User: The target is ribosomal-protein-alanine N-acetyltransferase from Mimiviridae.

Target sequence: MRHKKRIRLAKRKDRIEIKELNERCLSENYDMAFFENIIGDKNSFVFEIDSLKVGYIMCDVNGHIVSFAVLEEYRKLGYGRRLLNECYANLKGKKVKQMSLNVRCDNEGAIKLYESFGFVKDYTVEEYYKDKMAAYFMLKSIDYGQKKNLILE

Starting minibinder: MLTPEEIYKLIEESREEVEKVFEKYGSKKIKNVFIINGQAAPIQAENGQYFKAYFKDGKLKKVLPL

Backbone model:
């Protein structure tokens, strides 16, 4: 039996399932109005397997990833990286200059994924999370504005 | 723990302080306020950027990029 895998732009109809994934996977849980609003920015994606949503990435108009989750039973299969790739490609097509995110300082798995994708730690935000855990703010440039400047001189 | 109503009221009362922080990041006016929990709230500026407001002792304590 084959399983159909698809990443697609998140739509308003996805909001309930995205909120359920958020609650199941993450400690920072947003209300429905938040998901409705950020989905409308058209920078957010869902990962589906046979119509089951197994992950999402929520990204704002500036390339900031505000929420990103993959169901535990589907982790370490490359699906997180595929969501990052789709989000990156969309932002690049829109001429957005960078991606950014905050990640718990104790989340070694997520940090390794982000570093392997080309994010670098920029600074630490103390007491960012409900449990007072610090976050690393991480940044990745989307590469093409600087090449134009080099050509001029 | 603050209720959603208390959070909305605190953000409105603190509008000038919040928008002053927004200006540091190239943003200006509050567009939307959302709910995480009774200790923090996401806020969207009119340019689409999201921030996180933190509350302590019934008052706004800080605003950071989300």
């Amino acid at each position: 039996m084959r399983h159909k895998k698809r990443i697609r732009l998140a739509k308003r109809k996805d909001r309930i399932e995205i909120k359920e994934l958020n609650e199941r996977c993450l400690s920072e849980n947003y209300d429905m109005a938040f998901f409705e609003n950020i989905i409308g920015d058209k920078n957010s994606f869902v990962f589906e397997i046979d119509s089951l949503k197994v992950g999402y990435i929520m990204c704002d108009v500036n390339g900031h990833i505000v929420s990103f989750a993959v169901l535990e039973e589907y982790r370490k299969l490359g699906y997180g990286r595929r969501l990052l790739n789709e989000c990156y490609a969309n932002l690049k097509g829109k001429k957005v200059k960078q991606m950014s995110l905050n990640v718990r300082c104790d989340n070694e798995g997520a940090i390794k994924l982000y570093e392997s994708f080309g994010f670098v730690k920029d600074y630490t935000v103390e007491e960012y999370y409900k449990d007072k855990m610090a976050a690393y703010f991480m940044l990745k440039s989307i590469d093409y504005g600087q090449k134009k400047n080099l050509i001029l001189e | 723990m603050l209720t959603p109503e208390e959070i909305y009221k605190l953000i409105e009362e603190s509008r000038e302080e919040v928008e002053k922080v927004f200006e540091k990041y190239g943003s200006k006016k509050i567009k939307n306020v959302f709910i995480i929990n009774g200790q923090a709230a996401p806020i969207q500026a009119e340019n689409g950027q999201y921030f996180k407001a933190y509350f302590k002792d019934g008052k706004l304590k800080k605003v950071l990029p989300l």

Model: All structures and effects on binding here are a prediction model's best guesses, not measurements.

User: The first candidate is Pro42Val. The binder's proline rests against target Tyr30 and Phe34. What happens?

Model: Predicted affinity is about the same, so the starting design remains the reference. Valine meets the same rings, suggesting that another compact nonpolar side chain can do proline's job.

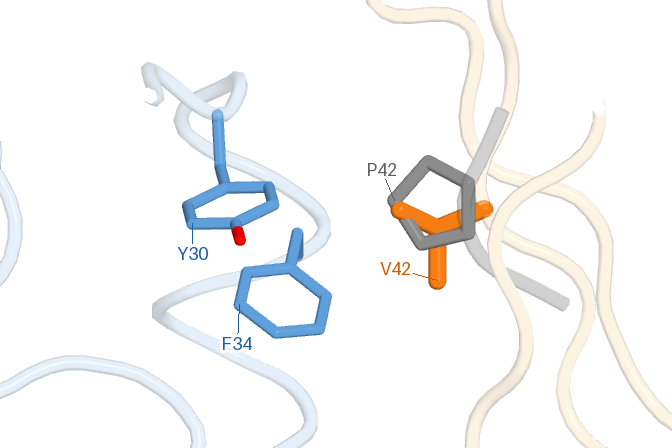
Pro42Val beside target Tyr30 and Phe34, with the old side chain in gray, the new one in orange and target residues in blue. These views use one predicted model apiece and draw its polar contacts as dashes; the text counts only contacts that most of the models share.

User: What about Ile35Val + Lys62Met? Binder Ile35 lies against target Asp31 and hydrogen-bonds to it through the backbone, while binder Lys62 bonds to the backbone of target Glu126.

Model: The pair is predicted to bind worse. Valine keeps only part of the bonding to Asp31 and loses the packing, and methionine finds no lasting partner. Either change could be responsible.

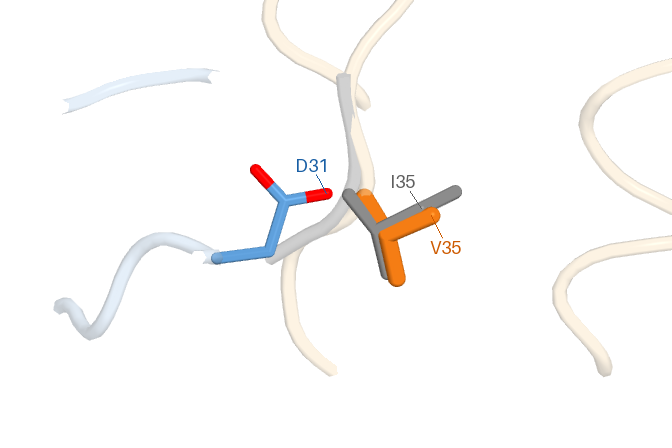
Ile35Val with target Asp31.

User: Next is Leu64Val, on the binder's fourth strand, where leucine only grazes target Val125.

Model: This is a predicted gain, and the candidate becomes the reference. Though smaller, valine packs against both Val125 and Tyr128 of the target. Its branching near the backbone suits a strand and probably puts its methyl groups closer to that patch.

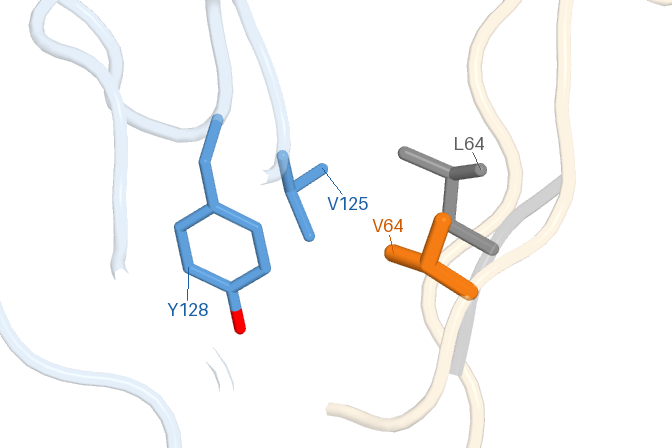
Leu64Val with target Val125 and Tyr128.

User: And Tyr50Arg? This tyrosine on the binder's third strand contacts target Phe34, Ile38 and Asp60 and hydrogen-bonds to target Asn37.

Model: The calculation has no clear preference, and the reference stays. Arginine keeps the Asn37 bond and Ile38 contact, and forms a salt bridge with target Asp41. That may offset the packing lost on Phe34 and Asp60.

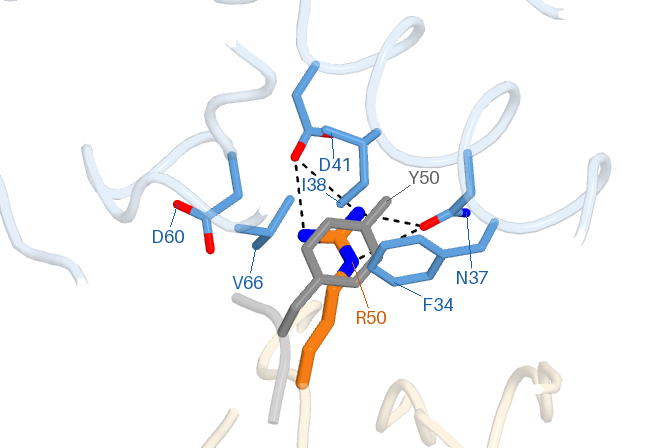
Tyr50Arg among target Phe34, Asn37, Ile38, Asp41 and Asp60.

User: How does Gln49Met fare? The binder's glutamine brushes target Asp60 and Asn62.

Model: Predicted affinity is lower, so the edit is dropped. Methionine does pack against Asn62, but a nonpolar side chain is probably a poor partner for this polar spot.

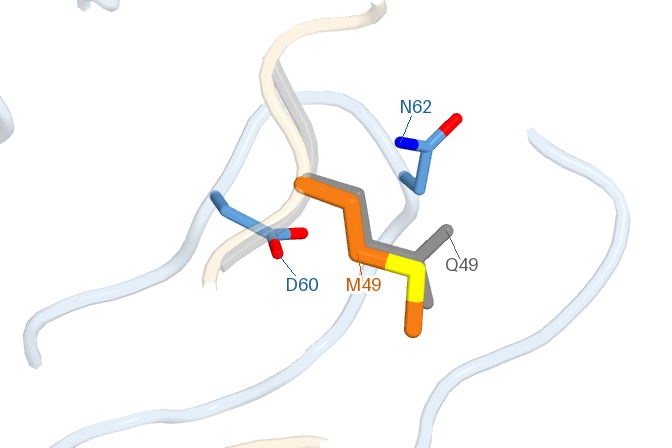
Gln49Met near target Asp60 and Asn62.

User: Consider Asn32Trp + Leu66Tyr. Binder Asn32 has marginal contact with target Asn37. Leu66, the binder's last residue, nestles against target Tyr30, Phe34 and Val66, with backbone bonds to target Asn102 and Tyr128.

Model: The predicted loss is large. The model cannot place this binder with confidence, so there are no new contacts to interpret. Both edits add bulk and might crowd the interface, but their effects cannot be separated.

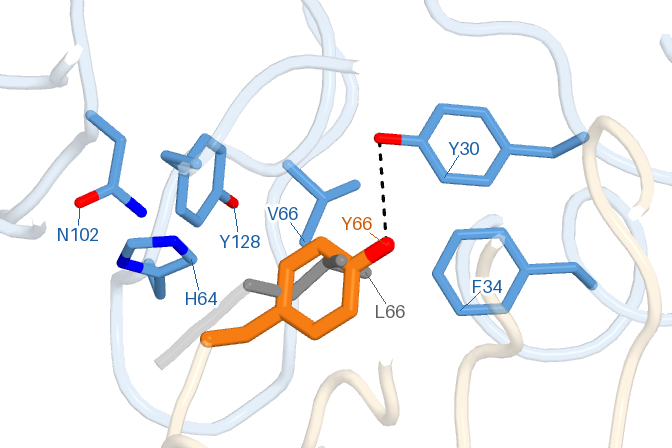
Leu66Tyr among target Tyr30, Phe34, His64, Val66, Asn102 and Tyr128.

User: What does Pro42Ala do? In the current reference, the binder's proline leans on target Tyr30.

Model: It is predicted to be harmless, with no gain to carry forward. Alanine touches target Phe34 instead. As with valine, a small nonpolar group seems sufficient.

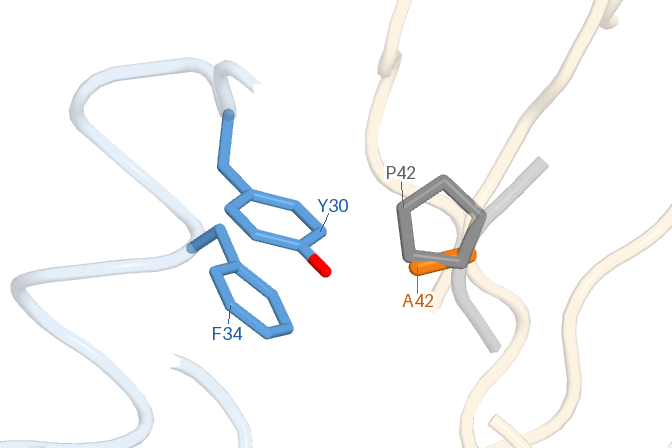
Pro42Ala beside target Tyr30 and Phe34.

User: Now Ile36Val, in a binder loop where isoleucine packs against target Glu28 and Tyr30.

Model: The calculation disfavors it. Valine reaches Tyr30 but not Glu28, and neighboring binder Ile35 loses its backbone-to-backbone bond with target Asp31. A small shift of the loop may account for the cost.

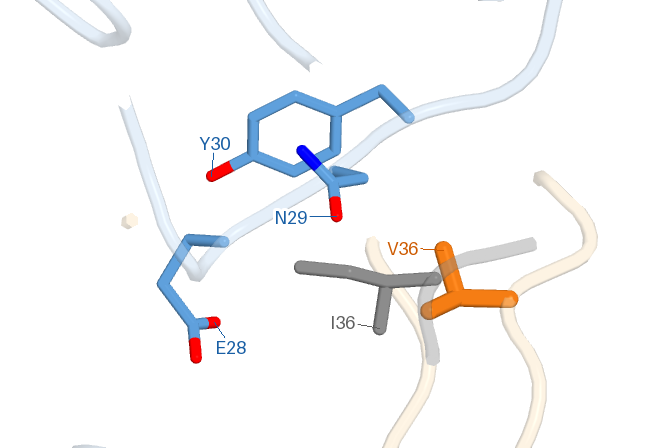
Ile36Val with target Glu28, Asn29 and Tyr30.

User: What about Val64Leu + Leu66Gln? Binder Val64 sits on target Val125 and Tyr128, and binder Leu66 on target Tyr30, Phe34 and Val66.

Model: This candidate is predicted to bind far worse. Leucine at 64 again only skims Val125, undoing the earlier gain. Glutamine lies against target His64, giving up the old hydrophobic contacts and backbone bonds. Both edits plausibly contribute.

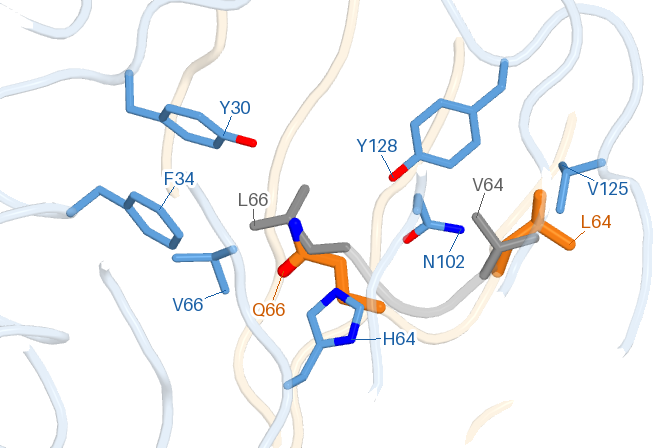
Val64Leu + Leu66Gln with target Tyr30, Phe34, His64, Val66, Val125 and Tyr128.

User: Next comes Phe34His + Pro42Arg. The binder's Phe34 packs against the target's Ala33, Phe34 and Asn37, and binder Pro42 against target Tyr30.

Model: Predicted affinity is much lower, and no reliable bound arrangement emerges. A more polar ring and a long charged side chain may both suit this largely nonpolar patch poorly, though the pair cannot show which matters more.

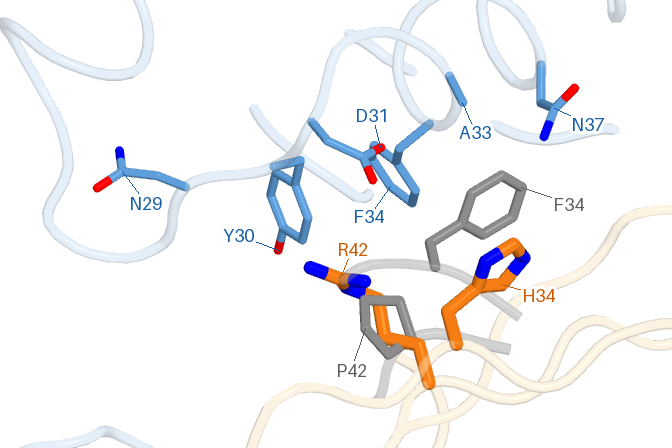
Phe34His + Pro42Arg near target Tyr30, Asp31, Ala33, Phe34 and Asn37.

User: And Asn47Asp? This binder loop residue only just reaches target Val61 and Asn62.

Model: The calculation favors it, and it joins Leu64Val in the reference. Aspartate makes no persistent contact with the target, so the contacts do not explain the gain. An effect on loop shape or overall charge is possible.

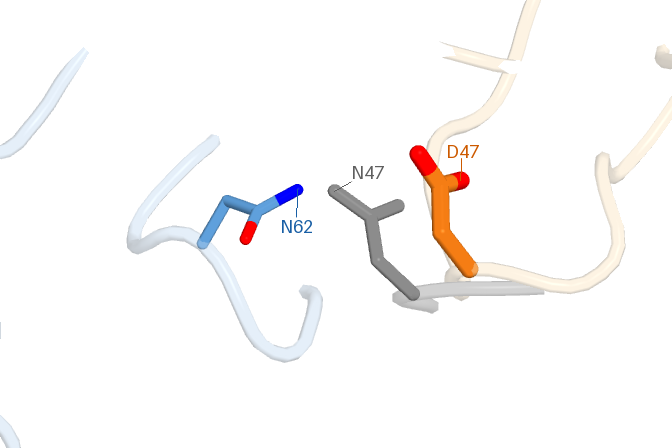
Asn47Asp near target Asn62.

User: How about Gln49Met + Tyr50Ser? Binder Gln49 grazes target Asn62, while binder Tyr50 covers target Phe34, Ile38 and Asp60 and bonds to target Asn37.

Model: Together they give a large predicted loss. Methionine hardly reaches Asn62, and serine loses the Asn37 bond and only brushes Phe34 and Asp60. Gln49Met alone cost less on the previous reference, suggesting that serine adds damage by being too short.

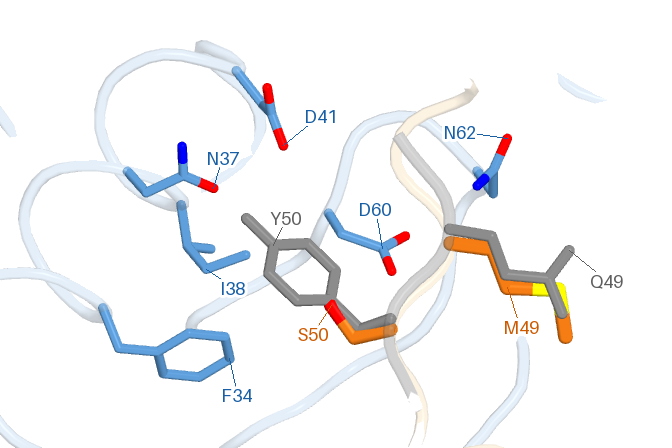
Gln49Met + Tyr50Ser with target Phe34, Asn37, Ile38, Asp60 and Asn62.

User: Then Gln39Glu + Tyr50Arg. Binder Gln39 lies against target Lys130, and binder Tyr50 has the same partners as before.

Model: The combination is predicted to be harmful. Glutamate still touches Lys130 but forms no salt bridge, while arginine again pairs with target Asp41 and keeps Asn37 and Ile38. Tyr50Arg alone was neutral, albeit on an earlier reference, so suspicion falls on burdening this contact with glutamate's charge.

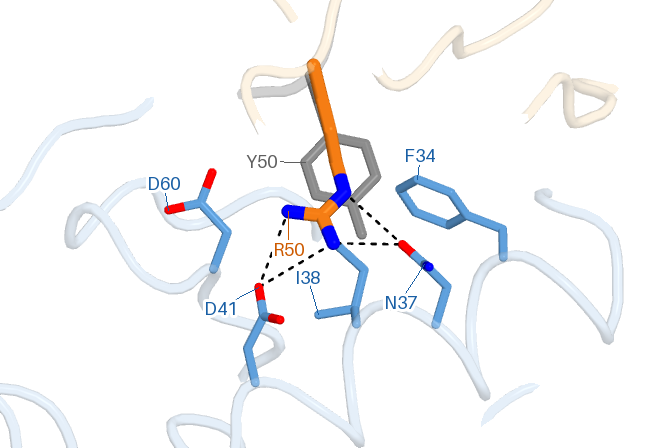
Tyr50Arg with target Phe34, Asn37, Ile38, Asp41 and Asp60.

User: What happens with Tyr54Phe? The binder's tyrosine packs against target Tyr128 and hydrogen-bonds to its backbone.

Model: It is predicted to bind worse. The ring still meets Tyr128, but without the hydroxyl the bond is gone. New contacts near the binder's C-terminus apparently do not make up for it.

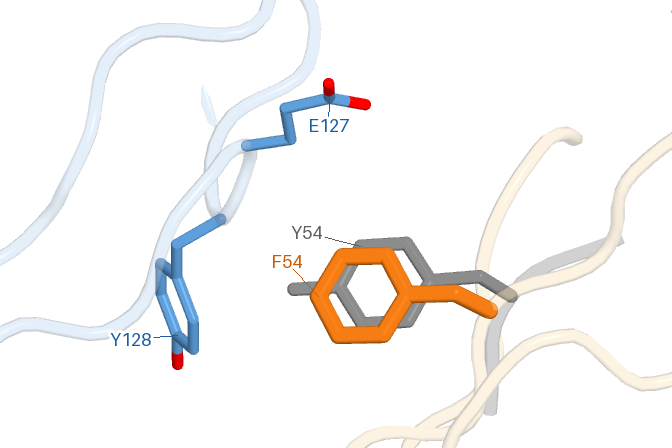
Tyr54Phe beside target Glu127 and Tyr128.

User: And Phe34Leu, where the binder's ring lies on the target's Ala33, Phe34 and Asn37?

Model: The calculation strongly disfavors it and finds no trustworthy placement for the binder. Leucine is hydrophobic too, so the broad phenyl ring probably matters for fitting this helix. Position 34 could therefore explain the earlier Phe34His + Pro42Arg result by itself.

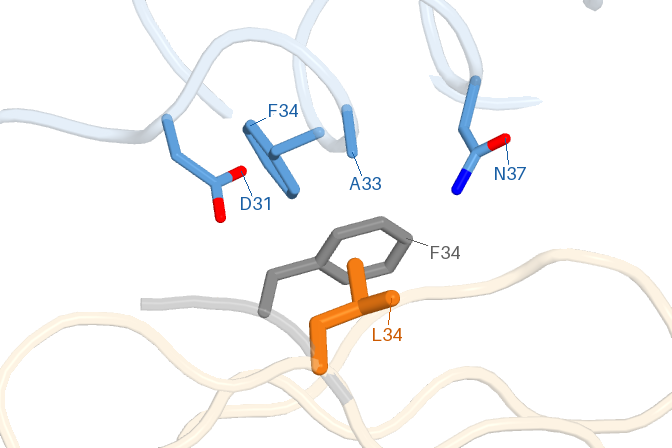
Phe34Leu near target Asp31, Ala33, Phe34 and Asn37.

User: Next is Asn32Thr + Tyr54Gln. Binder Asn32 skims target Asn37, and binder Tyr54 both packs on and bonds to target Tyr128.

Model: Predicted affinity is far lower. Threonine has no stable contact. Glutamine bonds to the backbone of target Glu127 and Tyr128 but loses the ring packing, and binder Ile35 lets go of target Asp31. Position 54 may need ring and hydroxyl together, although Asn32Thr could share the blame.

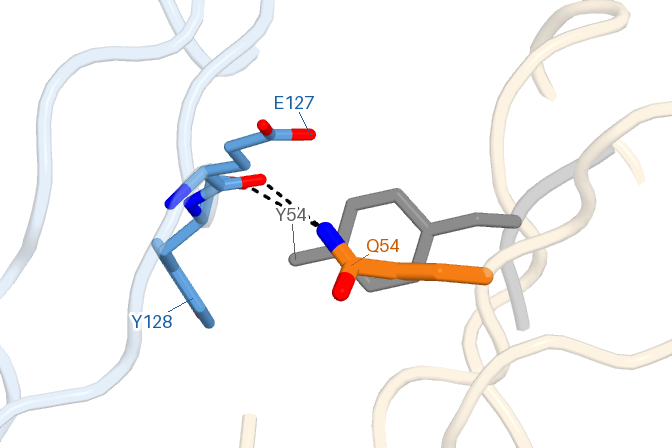
Tyr54Gln with target Glu127 and Tyr128.

User: What about Ile36Thr? The binder's isoleucine touches target Glu28 and Tyr30.

Model: Predicted binding is essentially unchanged, and the reference stands. Like valine, threonine keeps only Tyr30, so losing Glu28 cannot by itself explain valine's result. Here binder Ile35 retains its backbone pairing with target Asp31, which may be the difference.

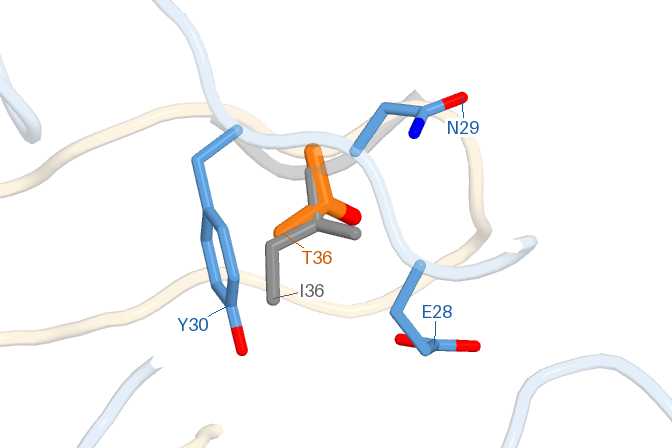
Ile36Thr with target Glu28, Asn29 and Tyr30.

User: Now Leu66Glu. The binder's leucine packs against target Phe34 and Val66, with backbone bonds to target His64, Asn102 and Tyr128.

Model: This edit is predicted to be very harmful. Glutamate keeps those backbone bonds and the Val66 contact, and adds hydrogen bonds to target Tyr30 and Tyr128. However, it leaves Phe34, and binder Lys52 loses its bond to the Tyr128 backbone. Placing a charge in hydrophobic surroundings probably costs more than the new bonds return.

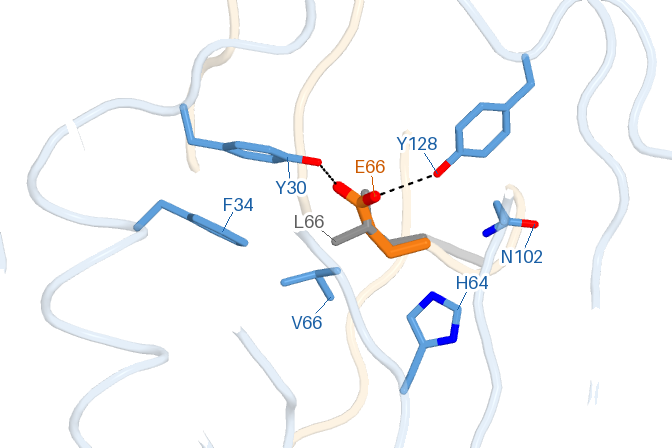
Leu66Glu among target Tyr30, Phe34, His64, Val66, Asn102 and Tyr128.

User: How does Ile43Val + Gln49Asn fare? Binder Ile43 has no regular target contact, and binder Gln49 grazes target Asn62.

Model: The pair is predicted to bind better and becomes the reference. Valine stays clear of the target, while the shorter asparagine hydrogen-bonds to Asn62. That bond is a plausible reason, but neither edit appears alone, so the credit remains shared.

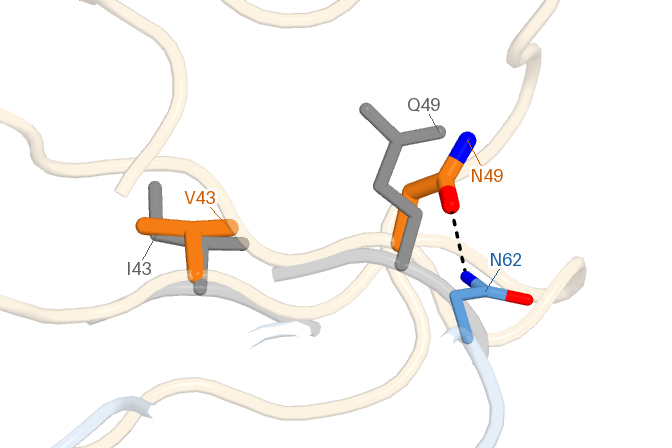
Ile43Val + Gln49Asn with target Asn62.

User: Which design is best overall, and what does this target want?

Model: The best carries Ile43Val + Asn47Asp + Gln49Asn + Leu64Val. It is predicted to bind far better than the start, with a confidently modelled interface.

Final minibinder: MLTPEEIYKLIEESREEVEKVFEKYGSKKIKNVFIINGQAAPVQAEDGNYFKAYFKDGKLKKVVPL

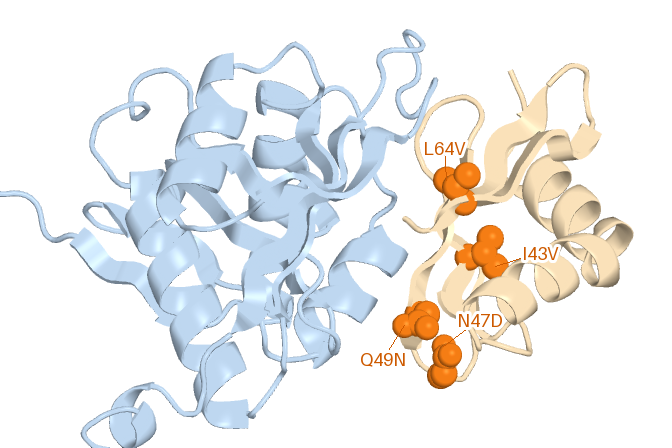
The final complex, with the target in pale blue, the binder in pale orange and side chains that differ from the start as orange spheres.

The predictions favor nonpolar packing around the target's Phe34, supplied by phenylalanine at binder position 34, leucine at 66 and a small residue at 42. Binder position 50 seems to need a large side chain that reaches target Asn37 and Ile38, either tyrosine or arginine.

At target Tyr128, they favor tyrosine at binder position 54 and valine at 64. The best design also keeps binder Lys52 paired with target Glu28, binder Lys62 bonded to the backbone of target Glu126, and binder Ile35 paired with target Asp31, with isoleucine or threonine acceptable at 36. Near target Asn62, short polar residues do best: aspartate at binder position 47 and, alongside Val43, asparagine at 49.

On the binder, the predictions argue against leucine at 34, valine at 36, methionine at 49, removing the hydroxyl at 54 and glutamate at 66. Extra hydrogen bonds appear to be a poor trade when they displace close hydrophobic packing.